Interviewer: The target is holo-[acyl-carrier-protein] synthase from Metschnikowia, possibly just one domain of it: MSMVKAIGVDMVKILRITRILQSTHRDRFLSKVLHKKELEVLARSNPERVLQFVAGSWAAKEAVFKTLDRKDQLRFQFRDWYRYNIEGKPNISRVDSFSSDQFLLSISHDGDHLITTVLRLE

The starting binder is an antibody Fv: VH: QVQLQESGAEVMKPGASVKISCKATGYKFIMYEIEWMKQRPGGGLEYIGEIEPLIGLAYYNEKFKGKATFTADTSSNTAYMQLSSLTSEDSAVYYCARDDHGLDYWGQGTTLTVSS VL: DIELTQSPATLSVTPGDSVSLSCRASQSVGSDLHWYQQKSHEPPRLLIKYASTLESGIPSRFSGSGSGTDFTLSINSVETEDFGMYFCGQDKTLPLTFGGGTKLEIK

Predicted structure:
């Protein structure tokens, strides 16, 4: 049975992401932060959904980072991870990982902040 | 053991430029923005601006546009602020700080003295 | 720019007194207001984040309250190490802004 190895929590100010998406750095940011599967989701999204998706993905990846051991933290790259849904529930994983660990994700937001929680299971 | 280490005090002449460094240790540099502040003797804190180190995106308080320029070097985990066209009004202590839901870690401060 | 107005400018107190410092914002900052302490010749130190959350390692005699435009930092039974400057700062919007500070000094 799966056992909890770690929990990570992160909160992001949505304004930070808004500023980046409105800047000339938008495409560079997206390419460094998002996995190609997440970029496909953006291609189908309206501007408001793009903002929430990018903010959620950023915060989720910061929360994942907090669940990793020191060695894996030093090698961390945002775009190696992607979030997806299973039966309407958000999840996050690293595509090329052979690890059996699972990363469950919860996202909540109001107009100003978005919070993510990641539960790492072995 | 998060630490921000600023470069040492500087004495400069009017019209010169100076580059202040802020070296981060003990955390993943690209995960947090670096904020820059100015404080004159006996005065309050003034926000100069910030840099997002992953992509090098800077924001400048309108009062400091043209005065300050931010860069970040992710290979050395160091943020930089360059101040140009120095005047006596630039004499102050300059701080860098990490933004993690408040400015939770500050550099020790860099004293800049601009004298004729 | 959001203006933060701190009052009083100076508090002269005896160790053991309890005090309250005020910070008023020119427009709502929600809970995105933080309190900093600065002693002579030192950088500021984060005391309270998000109006009321005590930063790790800060003594429990410090507390914060408020939301929107009116915020209070309270020190229950001031100790000699508490004398210095106190600033509020907001990060709801750019540019970040700070209050002018309250000097806590020995009577």
């Amino acid at each position: 049975m799966s056992m909890v190895k770690a929990i990570g929590v992160d909160m992001v100010k949505i304004l930070r992401i808004t500023r980046i998406l409105q800047s000339t750095h938008r495409d560079r940011f997206l390419s460094k932060v998002l996995h190609k599967k997440e970029l496909e989701v953006l291609a189908r999204s309206n501007p408001e959904r793009v903002l929430q998706f990018v903010a959620g993905s950023w915060a989720a990846k910061e929360a994942v980072f907090k669940t990793l051991d020191r060695k894996d933290q030093l090698r961390f790259q945002f775009r190696d991870w992607y979030r997806y849904n299973i039966e309407g529930k958000p999840n996050i994983s690293r595509v090329d990982s052979f690890s059996s660990d699972q990363f469950l994700l919860s996202i909540s937001h109001d107009g100003d902040h978005l919070i993510t929680t990641v539960l790492r299971l072995e | 053991q998060v630490q921000l280490q600023e470069s040492g005090a500087e004495v400069m002449k009017p019209g010169a430029s100076v580059k202040i460094s802020c070296k981060a240790t003990g955390y993943k540099f690209i995960m947090y923005e670096i904020e820059w502040m100015k404080q004159r003797p006996g005065g309050g804190l003034e926000y100069i601006g910030e840099i997002e180190p992953l992509i090098g995106l800077a924001y400048y308080n309108e009062k400091f546009k043209g005065k300050a320029t931010f860069t970040a070097d992710t290979s050395s985990n160091t943020a930089y602020m360059q101040l140009s066209s120095l005047t006596s009004e630039d004499s102050a202590v300059y701080y860098c700080a990490r933004d993690d839901h408040g400015l939770d870690y500050w550099g020790q401060g860099t004293t800049l003295t601009v004298s004729s | 720019d959001i203006e933060l107005t701190q009052s009083p400018a100076t508090l002269s107190v005896t160790p053991g007194d309890s005090v309250s410092l005020s910070c008023r914002a020119s427009q709502s900052v929600g809970s995105d207001l933080h309190w900093y302490q600065q002693k002579s010749h030192e950088p500021p130190r984060l005391l309270i984040k998000y109006a009321s959350t005590l930063e790790s390692g800060i003594p429990s005699r410090f507390s914060g309250s408020g939301s929107g435009t009116d915020f209070t930092l309270s020190i229950n039974s001031v100790e000699t190490e508490d004398f210095g400057m106190y600033f509020c700062g907001q990060d709801k919007t750019l540019p970040l802004t700070f209050g002018g500070g309250t000097k806590l000094e020995i009577k």

What does the site look like?

Designer: It mixes charged and hydrophobic surfaces. Target helices supply R16, R19, I20, H25, F29, W58, E62, F65 and F78, strands supply M11, K13 and H113, and a loop supplies D112. The heavy chain (HC) mainly covers the helices, while its CDR-H3 and the light chain (LC) meet the strands. Numbering is sequential along each chain, and residues without an HC or LC label belong to the target. Every structure and outcome here comes from computational prediction, not from an assay.

Interviewer: Each mutant is compared with the parent sequence, meaning the best design so far. What does HC L57I/A58R do?

Designer: It ranks worse. In CDR-H2, HC L57 rests against I20, S23 and H25, while HC A58 has no consistent contact. The mutant cannot be placed reliably, so its contacts are unknown. Isoleucine's branching may fit poorly, or arginine may be unwelcome near a positively charged helix.

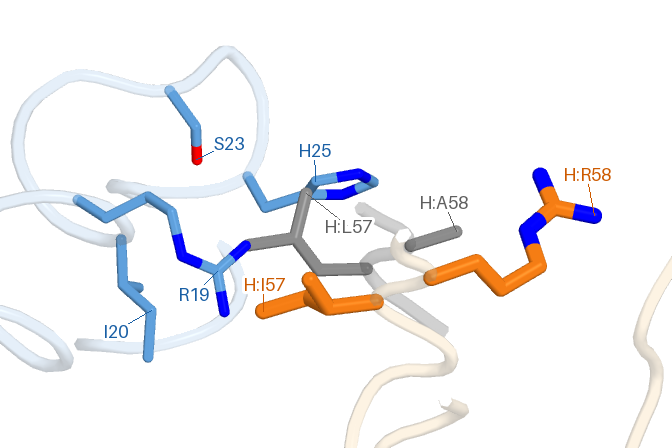
HC L57I/A58R near target R19, I20, S23 and H25, with old side chains gray, new ones orange and target residues blue. Each close-up shows one of several predicted models, with close polar atoms joined by dashes; a bond that most other predictions lack is treated as absent in the text.

Interviewer: And HC I30T with LC K92R?

Designer: Predicted affinity decreases. HC I30 in CDR-H1 grazes F78, and LC K92 in CDR-L3 forms a salt bridge with D112. Threonine offers less hydrophobic surface, and arginine keeps the charge but changes its geometry. With no dependable model of this complex, neither swap can be singled out.

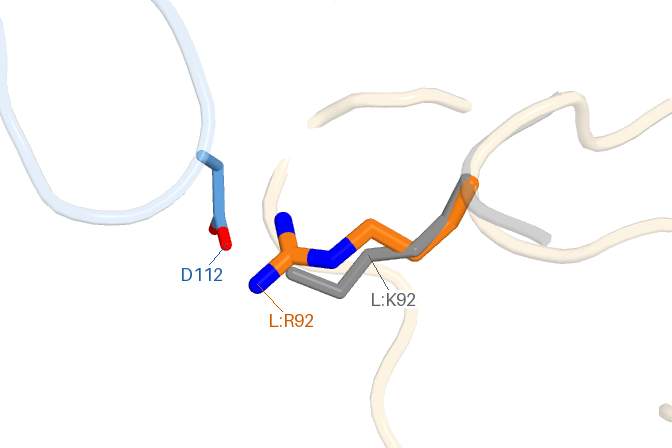
LC K92R near target D112, with the mutant overlaid on the earlier design's pose.

Interviewer: What about HC E33Q/L57F?

Designer: Computed binding goes up, and this becomes the parent sequence. At HC 33 in CDR-H1, glutamate's salt bridge with R16 gives way to glutamine lying against that arginine. HC F57 covers the same I20, S23 and H25 as leucine, and HC I30 settles onto F78. Hydrogen bonds to K32, M11 and H113 disappear elsewhere. Better packing may outweigh those polar losses, though the contacts don't reveal which swap helps.

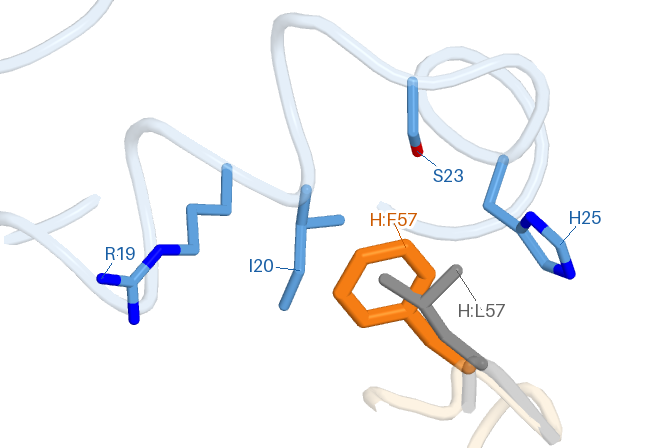
HC L57F beside target R19, I20, S23 and H25.

Interviewer: How does HC I30F/Q33E fare?

Designer: It ranks far worse. The parent sequence has HC I30 against F78 and HC Q33 against R16, and the mutant's placement is too uncertain to read. A phenyl ring might crowd F78, and restoring glutamate might undo the earlier gain, but both are inferences.

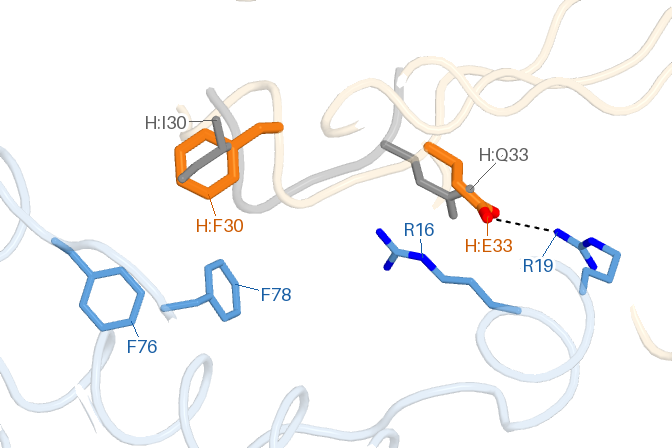
HC I30F/Q33E with target R16, R19, F76 and F78.

Interviewer: What happens with HC Q33V/G56M?

Designer: Predicted affinity decreases sharply, again without a trustworthy structure. Valine is shorter than glutamine and lacks its polar tip, so it may be a poor neighbor for R16. HC G56 only brushes H25, and methionine there adds bulk and restricts the CDR-H2 backbone. Either could matter.

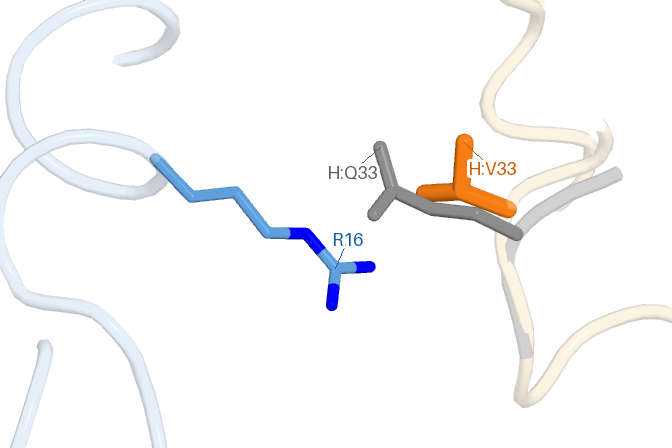
HC Q33V next to target R16.

Interviewer: And HC M31F?

Designer: This swap is predicted to be strongly advantageous, and it joins the parent sequence. The CDR-H1 methionine sits among E62, F65, F76 and F78. Phenylalanine keeps those neighbors, and its backbone adds a hydrogen bond to R16. HC Y32 now hydrogen-bonds to E62, HC L54 reaches F29, and HC H101 regains its bond to the M11 backbone, although HC K28 loses bonds to the L74 and F76 backbones. A rigid ring plausibly suits this aromatic pocket and, in this background, helps seat the surrounding loops.

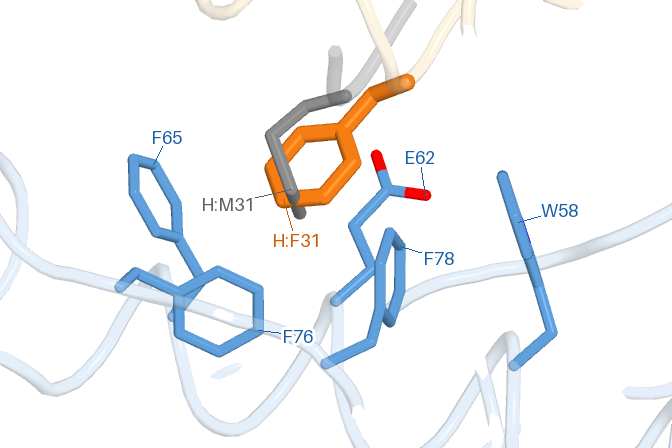
HC M31F among target W58, E62, F65, F76 and F78.

Interviewer: What does HC F57V/H101D give?

Designer: Computed binding goes down steeply. HC F57 spans R19, I20, S23 and H25 at this point, whereas valine reaches only H25. In CDR-H3, HC H101 lies on M11 and V12 and bonds to the M11 backbone, whereas aspartate hardly meets M11. LC Y50 also loses its hydrogen bond to H113. Placing a charge against this hydrophobic strand surface may be costly.

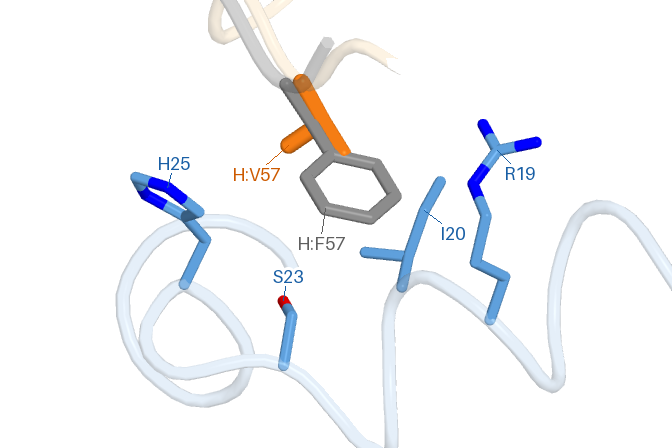
HC F57V facing target R19, I20, S23 and H25.

Interviewer: And HC F57G/H101L, at the same positions?

Designer: It ranks about the same, so the parent sequence stays. Glycine keeps just a glancing contact with H25. Leucine drops the backbone bond and V12 but still covers M11, while LC Y50 slips off M11. The contacts don't explain why so much loss costs so little. Since the ring at HC 57 is dispensable here, the previous drop may owe more to aspartate, though leucine could be compensating.

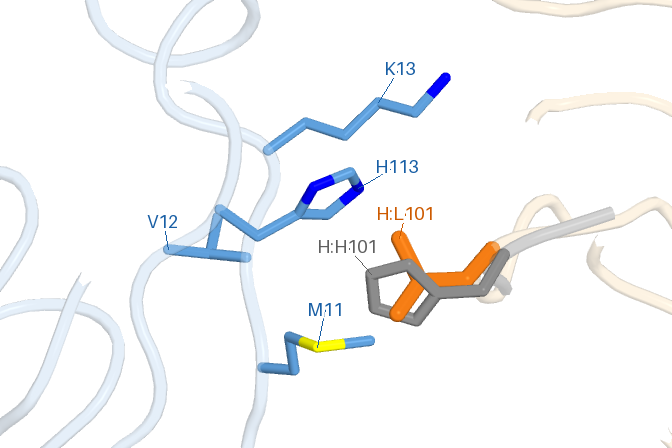
HC H101L by target M11, V12, K13 and H113.

Interviewer: What about going back with HC Q33E/F57L?

Designer: Predicted affinity decreases. Glutamate restores the R16 salt bridge, and leucine holds I20, S23 and H25 but not R19. HC E52 also leaves I20, and HC H101 leaves V12. A salt bridge need not repay the cost of stripping water from a charge, which could be why the glutamine and phenylalanine pair ranks higher.

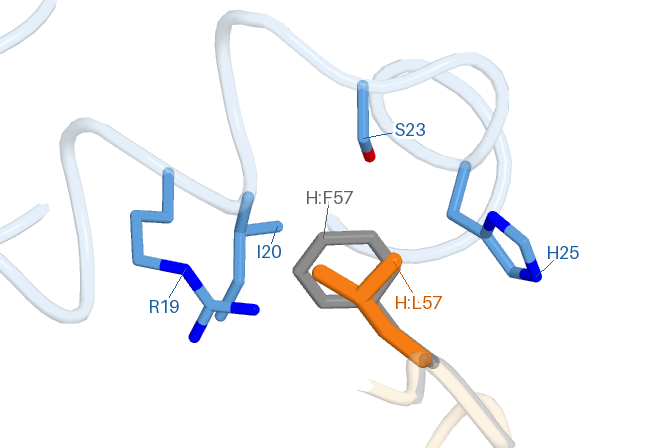
HC F57L alongside target R19, I20, S23 and H25.

Interviewer: How about HC K28M/G56D?

Designer: It ranks better, and both swaps enter the parent sequence. HC M28 in CDR-H1 leans on F65 as lysine does, but brings no charge to the aromatic ring. HC D56 skims H25 and R28, where its negative charge may complement the arginine. HC L54 also recovers its backbone hydrogen bond to K32. Either swap, or both, could account for the gain.

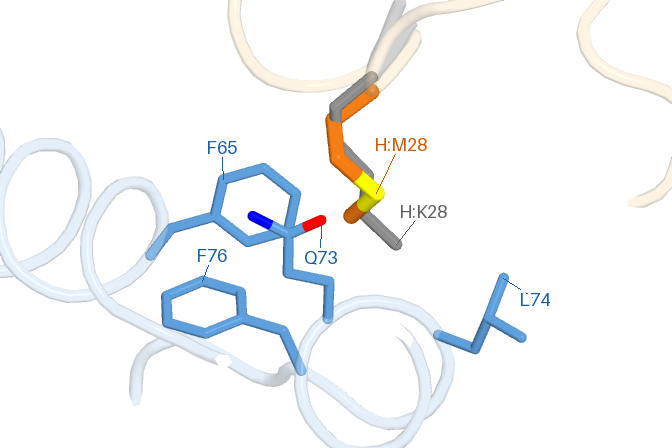
HC K28M near target F65, Q73, L74 and F76.

Interviewer: What comes of HC F57L with LC E55Q?

Designer: The pair is predicted to be tolerated, with no gain to carry forward. Leucine meets I20, S23 and H25 just as phenylalanine does, and LC 55 in CDR-L2 stays clear of the target in either form. This suggests that HC 33 drives the earlier paired results, although the background now differs.

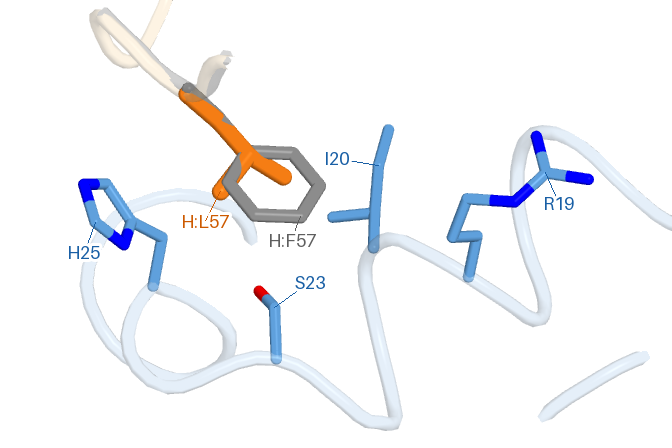
HC F57L with target R19, I20, S23 and H25.

Interviewer: And HC E50D with LC D32K?

Designer: Computed binding goes down. At HC 50 in CDR-H2, glutamate by now only grazes R19, and aspartate forms a salt bridge with it. In CDR-L1, LC D32 lightly touches K13 and H113, whereas lysine lies against D112. HC D99 gains a salt bridge with K13, but LC D91 loses its backbone hydrogen bond to it. An added positive charge near K13 may disturb that arrangement, and the new salt bridges don't make up the deficit.

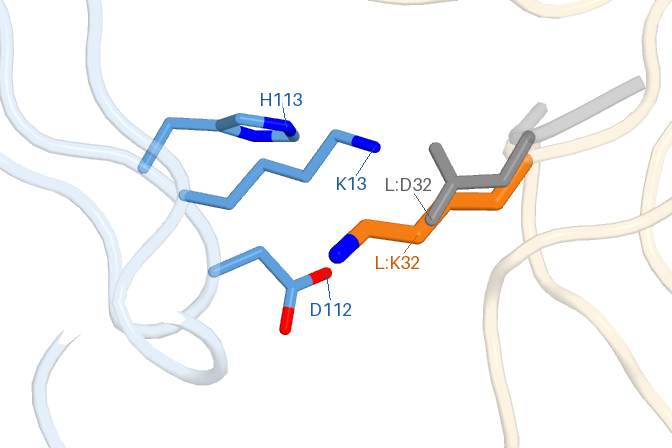
LC D32K near target K13, D112 and H113.

Interviewer: What if HC F31M restores the methionine?

Designer: Predicted affinity is essentially unchanged, and the parent sequence keeps phenylalanine. Methionine holds the same pocket and now also makes the backbone bond to R16. HC Y32 loses its bond to E62, while HC M28 gains contact with F76. So the ring's large advantage depends on context. Perhaps HC K28M/G56D supplies similar support.

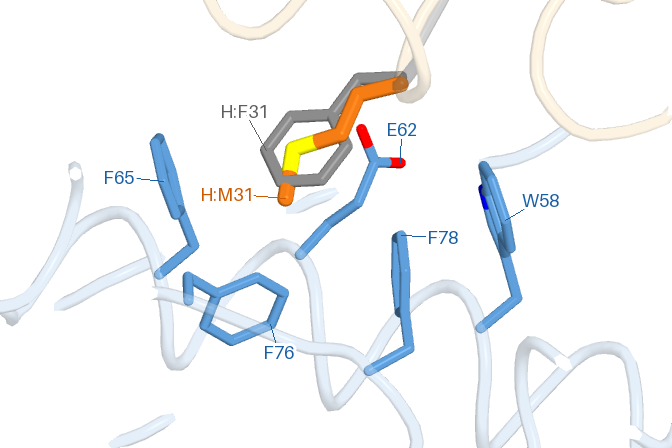
HC F31M among target W58, E62, F65, F76 and F78.

Interviewer: How does HC F57H with LC Y50D rank?

Designer: Far worse. Histidine hydrogen-bonds to H25 and rests on it, but gives up I20 and S23. In CDR-L2, LC Y50 covers M11 and H113 and hydrogen-bonds to H113, whereas aspartate scarcely reaches M11. LC D32 picks up a bond to H113 without rescuing the mutant. Either swap may contribute, but this is another large drop with aspartate beside M11.

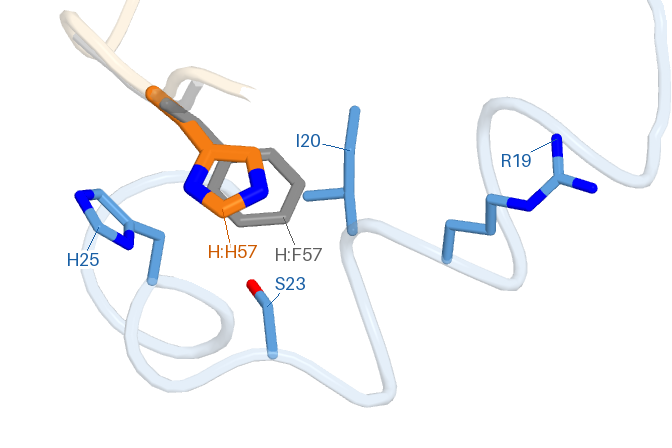
HC F57H by target R19, I20, S23 and H25.

Interviewer: What does HC Y32D do?

Designer: It is predicted to be tolerated, and the parent sequence stands. The CDR-H1 tyrosine's hydrogen bond to E62 is replaced by a close approach of like charges. That looks unfavorable, and the contacts don't explain the missing penalty.

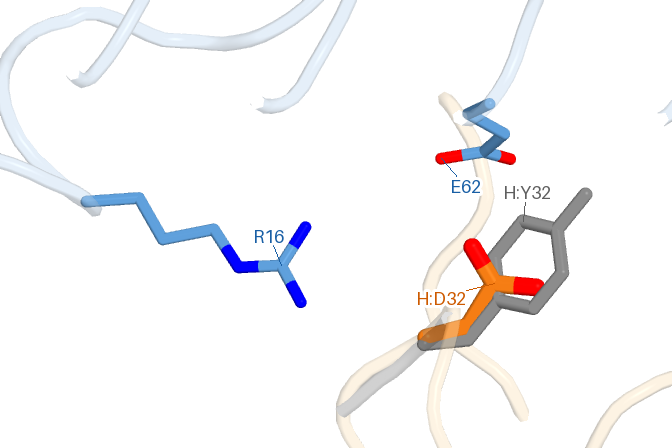
HC Y32D with target R16 and E62.

Interviewer: And LC K92Y?

Designer: Computed binding holds about level, so the swap is not kept. The D112 salt bridge disappears, and tyrosine just brushes K13 and L15. That bridge apparently contributes little.

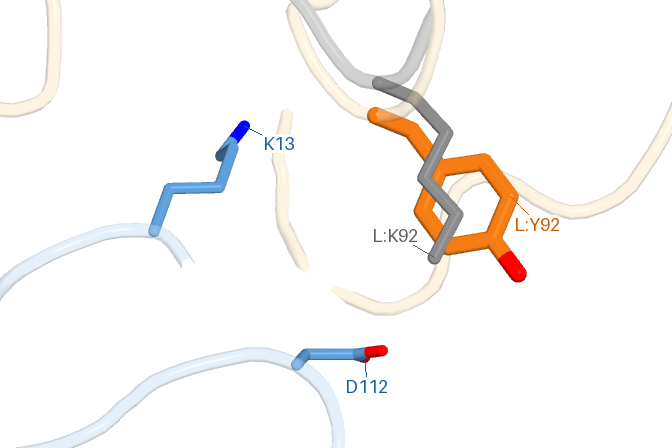
LC K92Y near target K13 and D112.

Interviewer: Which design is best overall?

Designer: The one carrying HC K28M/M31F/E33Q/G56D/L57F, with the LC unchanged. It ranks far better than the start, and its interface is predicted with confidence.

Its sequence is: VH: QVQLQESGAEVMKPGASVKISCKATGYMFIFYQIEWMKQRPGGGLEYIGEIEPLIDFAYYNEKFKGKATFTADTSSNTAYMQLSSLTSEDSAVYYCARDDHGLDYWGQGTTLTVSS VL: DIELTQSPATLSVTPGDSVSLSCRASQSVGSDLHWYQQKSHEPPRLLIKYASTLESGIPSRFSGSGSGTDFTLSINSVETEDFGMYFCGQDKTLPLTFGGGTKLEIK

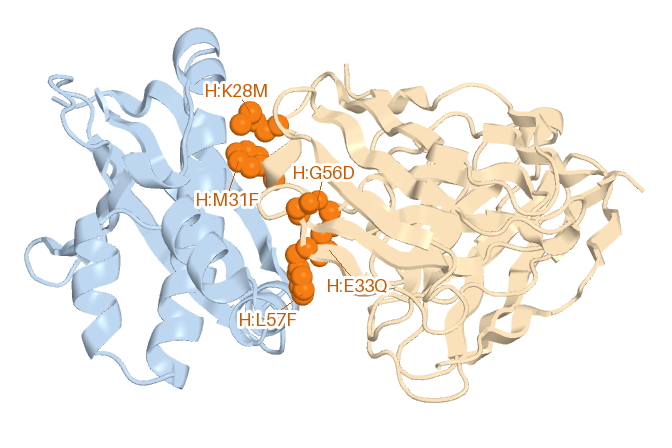
The whole final complex, with the target pale blue, the binder pale orange and side chains that differ from the start as orange spheres.

Interviewer: What does this target want from a binder?

Designer: The predictions favor hydrophobic coverage of the helical face. HC 31 fills the F65, F76 and F78 pocket with phenylalanine or, in the final background, methionine, flanked by HC M28 and HC I30. HC L54 and HC I55 cover the region around F29, though neither is tested by a swap. Glutamine appears to suit HC 33 beside R16, and aspartate fits at HC 56. HC 57 accepts phenylalanine or leucine, and even glycine when paired with HC H101L.

On the strands, they favor uncharged bulk over M11, from histidine or leucine at HC 101 and tyrosine at LC 50, with LC D91 holding K13. HC 32 and LC 92 have room to vary.

Mutants with aspartate beside M11, glutamate or valine at HC 33, or lysine at LC 32 all rank worse, so those are best avoided, though each is tested only alongside another swap. An extra salt bridge is not in itself a reason to expect tighter binding.